Mutations in a nanobody designed against a Steroidobacter antitoxin protein

The target was the antitoxin Xre/MbcA/ParS toxin-binding domain-containing protein from Steroidobacter agaridevorans.

Target sequence: MNELEQCRHTRLVALARVVLEHDDIVEHWLTHPQPGLGNRRPIDVAACNESGYRTVENLLLRIEYGTYS

Starting nanobody, numbered sequentially rather than by an antibody scheme: QVQLQESGGGLVQPGGSLRLSCAASGSFSSDVFMGWYRQAPGKQREPVAISGYDGTTNYAEPVKGRFTISRDNAQNKVYLQMNSLKPEDTAVYYCWLFDHRLSRVSWGQGTQVTVSS

Co-folded model of the target and the binder:
Amino acid sequence: MNELEQCRHTRLVALARVVLEHDDIVEHWLTHPQPGLGNRRPIDVAACNESGYRTVENLLLRIEYGTYS
Amino acid sequence: QVQLQESGGGLVQPGGSLRLSCAASGSFSSDVFMGWYRQAPGKQREPVAISGYDGTTNYAEPVKGRFTISRDNAQNKVYLQMNSLKPEDTAVYYCWLFDHRLSRVSWGQGTQVTVSS
């Protein structure tokens, strides 16, 4: 994992801990396919590029607030 | 390092209003998320409102239409205007900052809001 991918991963984990709260739930959510991401894992989508990171960020905010647009 | 200082909490009667303020100081990026969470005794922490670095705002369903988040980027402050307060709004309200550039989440110490007749 290169430095940019690691930075995106670290940002994703920091936000996911706020939204999902429990580390076991965070790890499970990040590493399992999500329907909102076309059955891709959040950690994989966020690692691709900044657009992928923002897609996962927006999904987390939708979980927290119900609707994000 | 970021410090967040909340103010504006207190005791208010049902139907009343309060305005919370949070001042951010220290070293952080210009494009951060700021917002509010709350926690009532014996309950889990829950979201209230968030202001994104792109100017978007979001509210948790129980507060929509009653609470308004606003932001003063020149002073690095975020505000929460709370109208039509209910006893269910009684909680410690925490200011929150997510610096996505530095991958850092910061929390304030909280301010107590009590809505009681």

All structures and binding outcomes described here were computed, and none rests on an affinity measurement.

(1) Arginine in place of Tyr59 in the binder's CDR2 loop, with glutamine in place of Ser103 in CDR3, gave a predicted loss of affinity. Neither design had a reliable position on the target, so contacts could not explain the loss. The starting sequence remained the baseline, the best design so far.

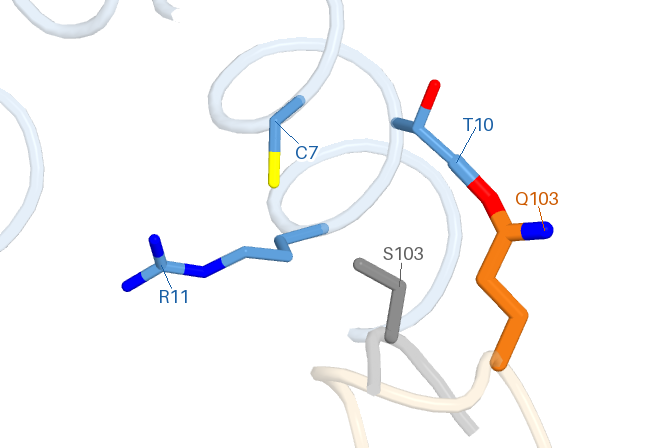
Glutamine in place of Ser103 near target Cys7, Thr10 and Arg11, with the old side chain gray, the new one orange and target residues blue. These views use one predicted model apiece and draw its polar contacts as dashes; some don't hold up in repeat predictions, and the text doesn't count them.

(2) Aspartate in place of Thr56 and lysine in place of Asn58, both in CDR2, were computed to be unfavorable. The pair added opposite charges to the loop, but the binding mode stayed unresolved, and neither was kept.

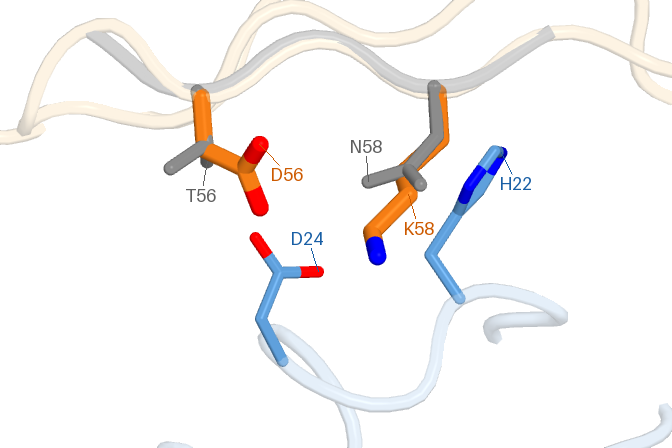
Lysine in place of Asn58 and aspartate in place of Thr56 near target His22 and Asp24, with the old binder overlaid on the new pose.

(3) With alanine in place of Ile50 in CDR2 and tyrosine in place of Phe98 in CDR3, predicted affinity decreased. One mutation shortened a hydrophobic side chain and the other added a hydroxyl, but no dependable structure showed which mattered.

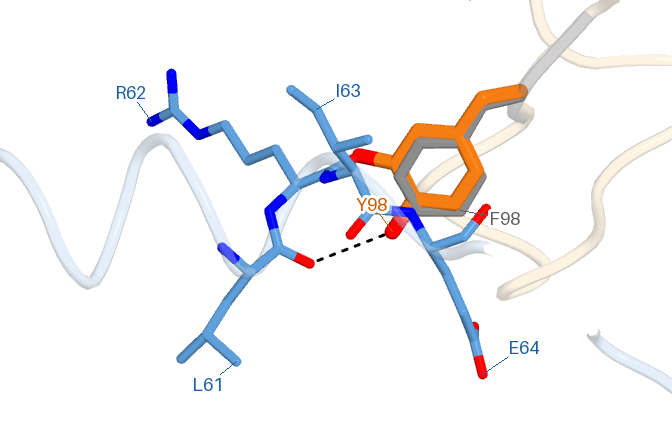
Tyrosine in place of Phe98 near target Leu61 to Glu64, with the old binder overlaid on the new pose.

(4) Lysine in place of Asn58 in CDR2, with alanine in place of both Ser103 and Val105 in CDR3, produced a predicted loss. The complex was again too uncertain to interpret, and the baseline stood.

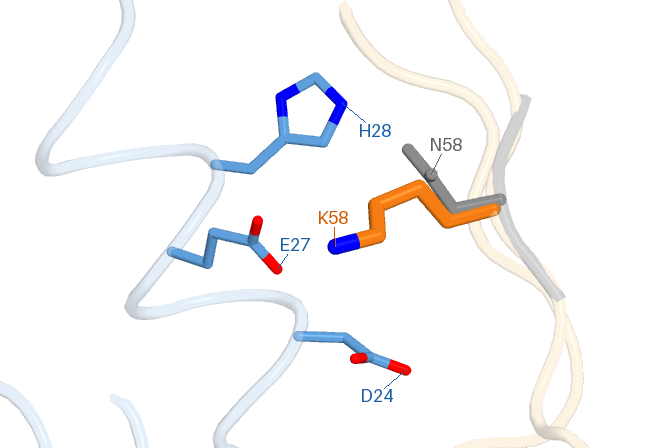
Lysine in place of Asn58 near target Asp24, Glu27 and His28, with the old binder overlaid on the new pose.

(5) Methionine in place of Thr56 and glutamine in place of Asn58 were computed to be unfavorable. These longer, uncharged CDR2 side chains left the binder's placement in doubt and were dropped.

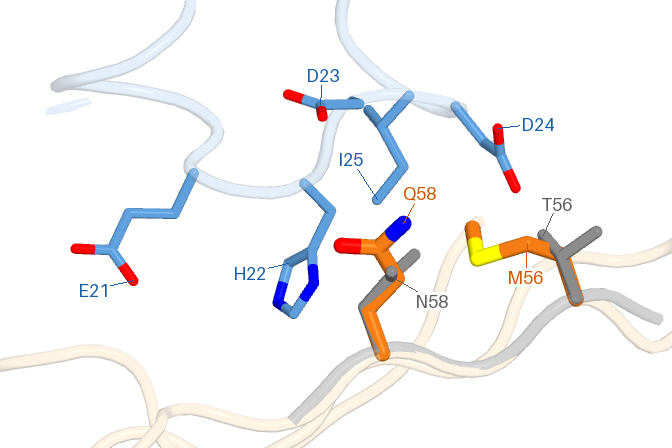
Glutamine in place of Asn58 and methionine in place of Thr56 near target Glu21 to Ile25, with the old binder overlaid on the new pose.

(6) Isoleucine in place of Gly52, leucine in place of Asn58 and alanine in place of Ser103 gave a predicted gain. A credible complex now emerged. In CDR2, Ile52 rested on target Leu61, and Leu58 on target Leu61 and Tyr65, while Ala103 in CDR3 lay against target Thr10 and Arg11. The aliphatic CDR2 residues plausibly suited this hydrophobic helix face, although no single mutation could be credited. All three entered the baseline.

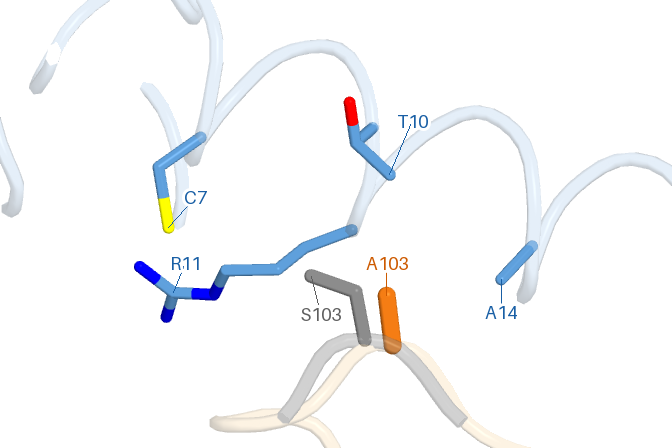
Alanine in place of Ser103 near target Cys7, Thr10, Arg11 and Ala14.

(7) Arginine in place of both Phe98 and His100 in CDR3 brought a large predicted loss. Phe98 had covered target Ala14 and Leu15, and His100 had made a backbone hydrogen bond with target Arg11. The variant could not be placed reliably, perhaps because positive charge suited neither the nonpolar patch nor the nearby target arginine.

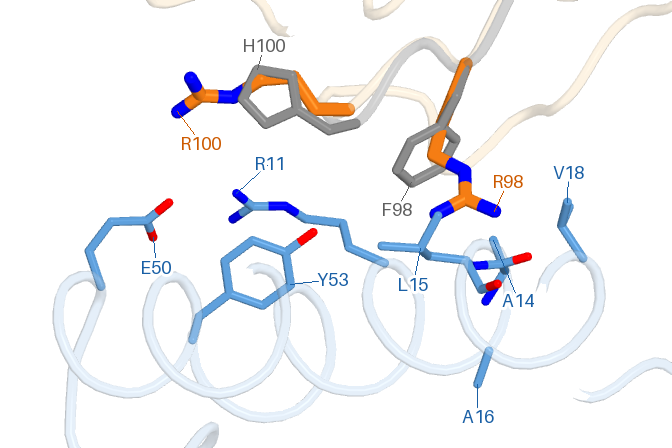
Arginine in place of Phe98 and His100 near target Arg11, Ala14 and Leu15, with the variant overlaid on the baseline pose.

(8) With aspartate in place of Val32 in CDR1 and alanine in place of Val105 in CDR3, predicted affinity increased, and both were kept. Position 32 had no persistent contact before or after, and Ala105 only grazed target Val18, against which valine had packed. Elsewhere, binder Phe33 gained contact with target Leu15. Binder His100 exchanged its backbone hydrogen bond to target Arg11 for packing, and replaced binder Tyr53 as a hydrogen-bond partner of target Glu57. The benefit may therefore have been indirect.

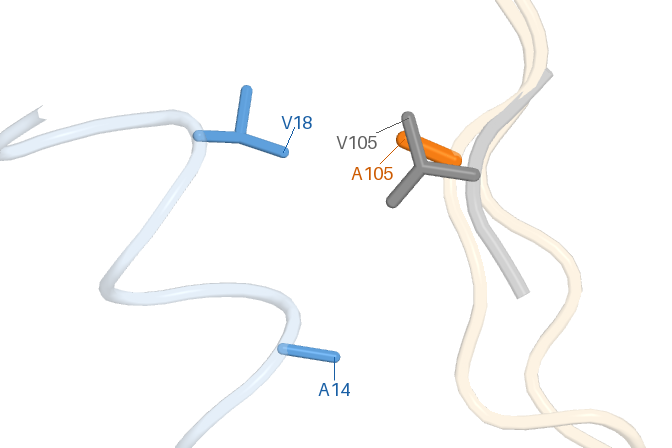
Alanine in place of Val105 near target Ala14 and Val18.

(9) Methionine in place of Phe33, leucine in place of Ile52 and aspartate in place of Ala105, one in each CDR, were computed to be strongly unfavorable. Phe33 had spanned target Leu15, Glu57 and Leu61, Ile52 had shared that Leu61, and Ala105 had skimmed target Val18. No trustworthy binding mode remained. Losing the ring, shifting the branch point or bringing charge near valine could each have contributed.

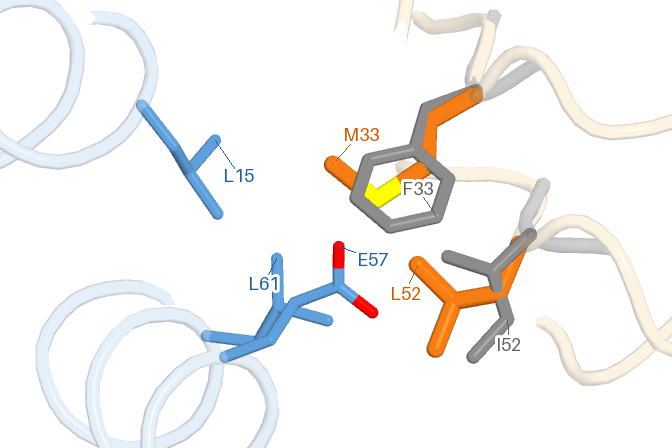
Methionine in place of Phe33 and leucine in place of Ile52 near target Leu15, Glu57 and Leu61, overlaid on the baseline pose.

(10) Asparagine in place of Thr56 in CDR2 gave a predicted loss and was discarded. Neither residue consistently touched the target, and binder Trp96 even gained contact with target Leu15, so the contacts did not explain the result.

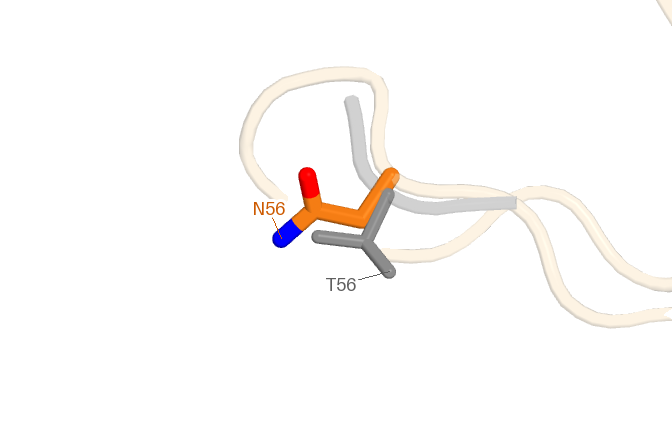
Asparagine in place of Thr56, with no target residue close enough to draw.

(11) With histidine in place of Ile52, leucine in place of Phe98 and glycine in place of Ala105, predicted affinity decreased sharply. Ile52 had met target Leu61, Phe98 target Ala14 and Leu15, and Ala105, marginally, target Val18. The variant's orientation was uncertain, possibly because smaller or more polar residues weakened hydrophobic packing in both CDR2 and CDR3.

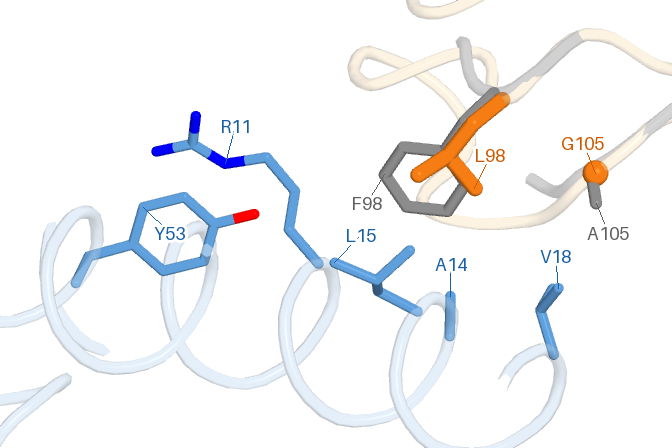
Leucine in place of Phe98 and glycine in place of Ala105 near target Ala14, Leu15 and Val18, overlaid on the baseline pose.

(12) Serine in place of Asp99 in CDR3 was computed to be favorable and joined the baseline. Neither residue held a lasting target contact. Removing the charge between binder Phe98 and His100 may have helped the loop's conformation, but the contacts offered no explanation.

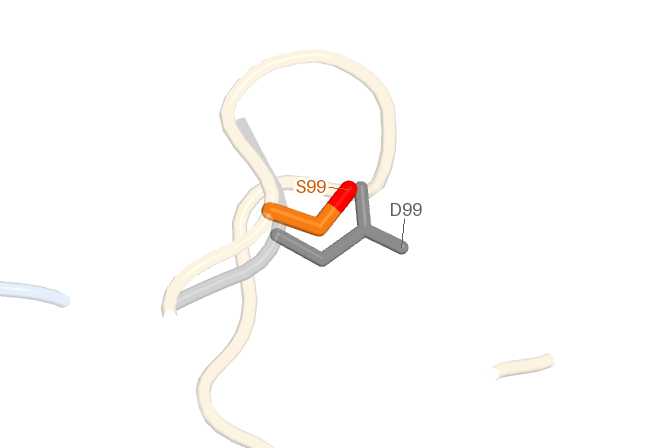
Serine in place of Asp99, with no target residue close enough to draw.

(13) Glycine in place of Tyr53 in CDR2 and tyrosine in place of Ala103 in CDR3 caused a large predicted loss. Binder Tyr53 had leaned on target Arg54 and hydrogen-bonded to target Asn58, while Ala103 had fitted against target Thr10 and Arg11. The complex became poorly defined. Glycine had no side chain to offer, and the new tyrosine may have crowded the helix.

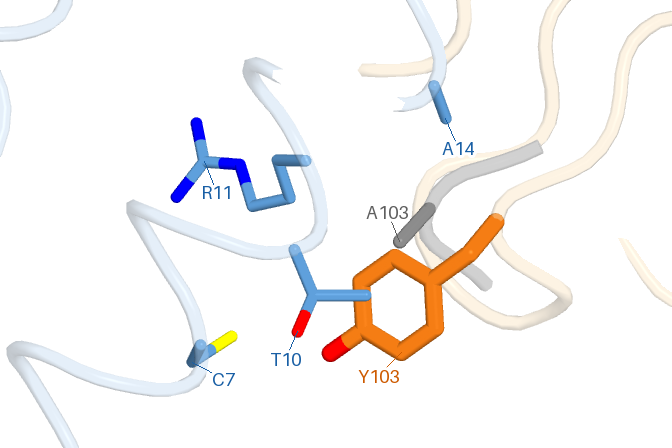
Tyrosine in place of Ala103 near target Cys7, Thr10, Arg11 and Ala14.

(14) Alanine in place of Leu58 and tryptophan in place of Ala103 were computed to be strongly unfavorable. Leu58 had contacted target Tyr65, and Ala103 target Thr10 and Arg11, but the variant had no convincing fit. This again suggested limited room at position 103, although both trials with an aromatic residue there also removed a CDR2 contact.

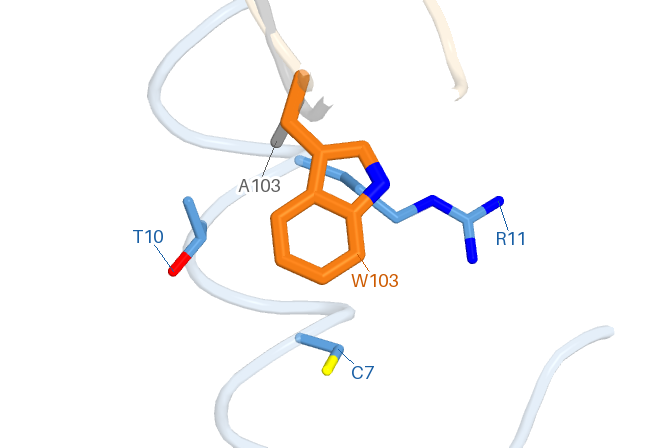
Tryptophan in place of Ala103 near target Cys7, Thr10 and Arg11.

(15) With tyrosine in place of Trp96 and valine in place of Ala105, both in CDR3, predicted affinity decreased. Trp96 had packed against target Val18, whereas Tyr96 hydrogen-bonded to target Tyr65, and Val105 regained fuller contact with target Val18. The new contacts apparently did not compensate for the broad indole ring, though the returning valine may itself have been a cost.

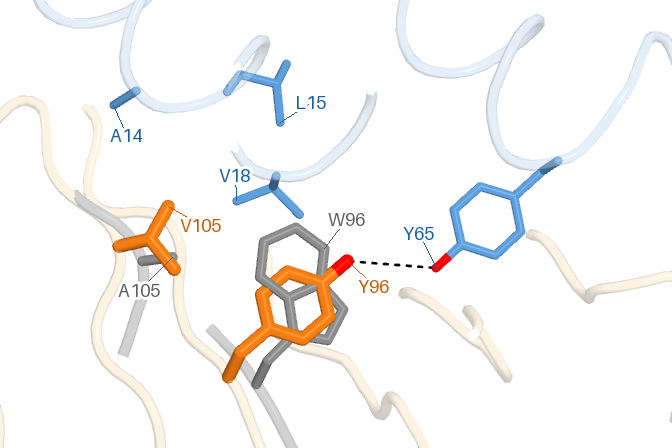
Tyrosine in place of Trp96 and valine in place of Ala105 near target Ala14, Leu15, Val18 and Tyr65.

(16) Arginine in place of Phe98 and lysine in place of Arg104, both in CDR3, led to a large predicted loss. Phe98 had lain across target Arg11, Ala14 and Leu15, while Arg104 had only brushed that alanine. No reliable complex formed in the model. As in trial 7, replacing the ring with a charge was the likelier cause, but it was not tested alone.

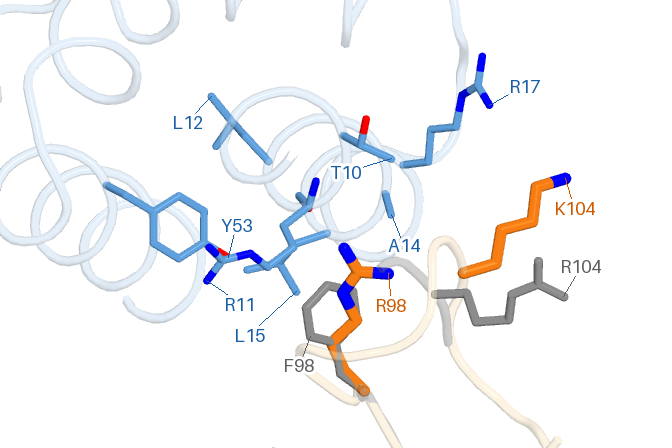
Arginine in place of Phe98 and lysine in place of Arg104 near target Arg11, Ala14 and Leu15, overlaid on the baseline pose.

(17) Valine in place of Phe28 in CDR1 and glutamate in place of Arg101 in CDR3 yielded a predicted gain, and both were carried forward. Neither position steadily engaged the target before or after, but binder His100 recovered its backbone hydrogen bond with target Arg11. Reversing the adjacent charge may have eased the loop's approach to that arginine.

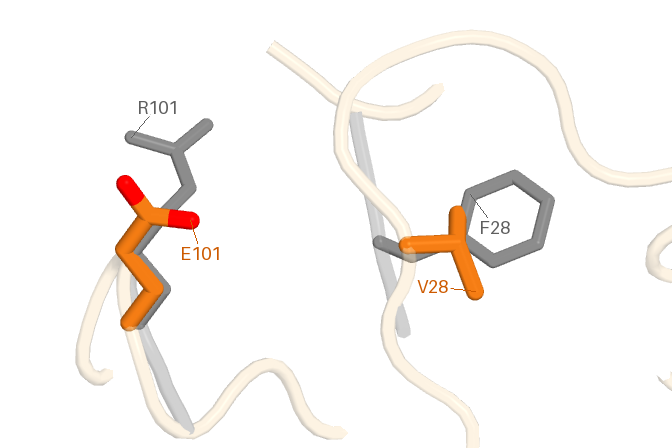
Valine in place of Phe28 and glutamate in place of Arg101, with no target residue close enough to draw.

(18) With glycine in place of Phe33 in CDR1 and serine in place of Ile50 in CDR2, predicted affinity decreased greatly. Phe33 had bridged target Leu15, Glu57 and Leu61, and Ile50 had adjoined target Tyr65. The binder lost its defined position, probably because much of its nonpolar contact surface was gone.

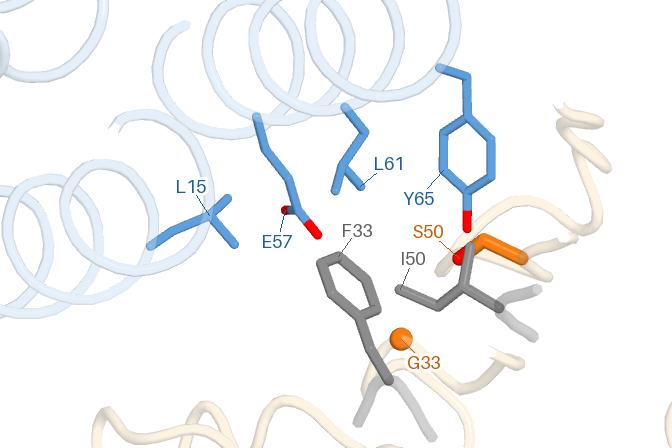
Glycine in place of Phe33 and serine in place of Ile50 near target Leu15, Glu57, Leu61 and Tyr65.

The best design came from trial 17 and showed a large predicted gain over the start, with an interface modelled at moderate confidence. Its new residues were Val28, Asp32, Ile52, Leu58, Ser99, Glu101, Ala103 and Ala105.

Final sequence: QVQLQESGGGLVQPGGSLRLSCAASGSVSSDDFMGWYRQAPGKQREPVAISIYDGTTLYAEPVKGRFTISRDNAQNKVYLQMNSLKPEDTAVYYCWLFSHELARASWGQGTQVTVSS

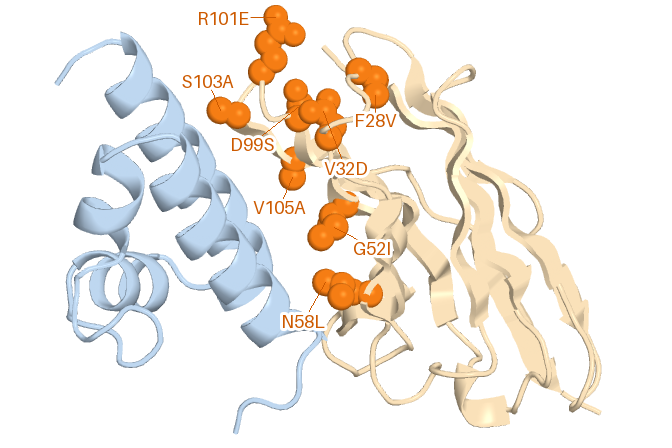
The final complex, with the target pale blue, the binder pale orange and side chains that differ from the start as orange spheres.

The predictions favored a binder that covered two helical stretches of the target with hydrophobic side chains. On one, aromatic Phe98 met target Arg11, Ala14 and Leu15, Trp96 and framework Trp107 met target Val18, and small Ala103 fitted beside target Thr10 and Arg11. On the other, aliphatic Ile52 covered target Leu61, while Ile50, Leu58 and framework Pro47 gathered at target Tyr65. The ring of binder Phe33 spanned both stretches. Hydrogen bonds linked binder Tyr37 to target Glu64, binder Tyr53 to target Asn58, and binder His100 to target Arg11 and Glu57.

Away from the contacts, the predictions preferred serine to aspartate at binder position 99 and threonine to asparagine at 56. They disfavored designs that replaced the aromatic residues at 33, 53, 96 or 98, made 50, 52 or 58 small or polar, or put arginine at 98 and 100 or a bulky ring at 103, although these cautions all rested on mutations tested in combination.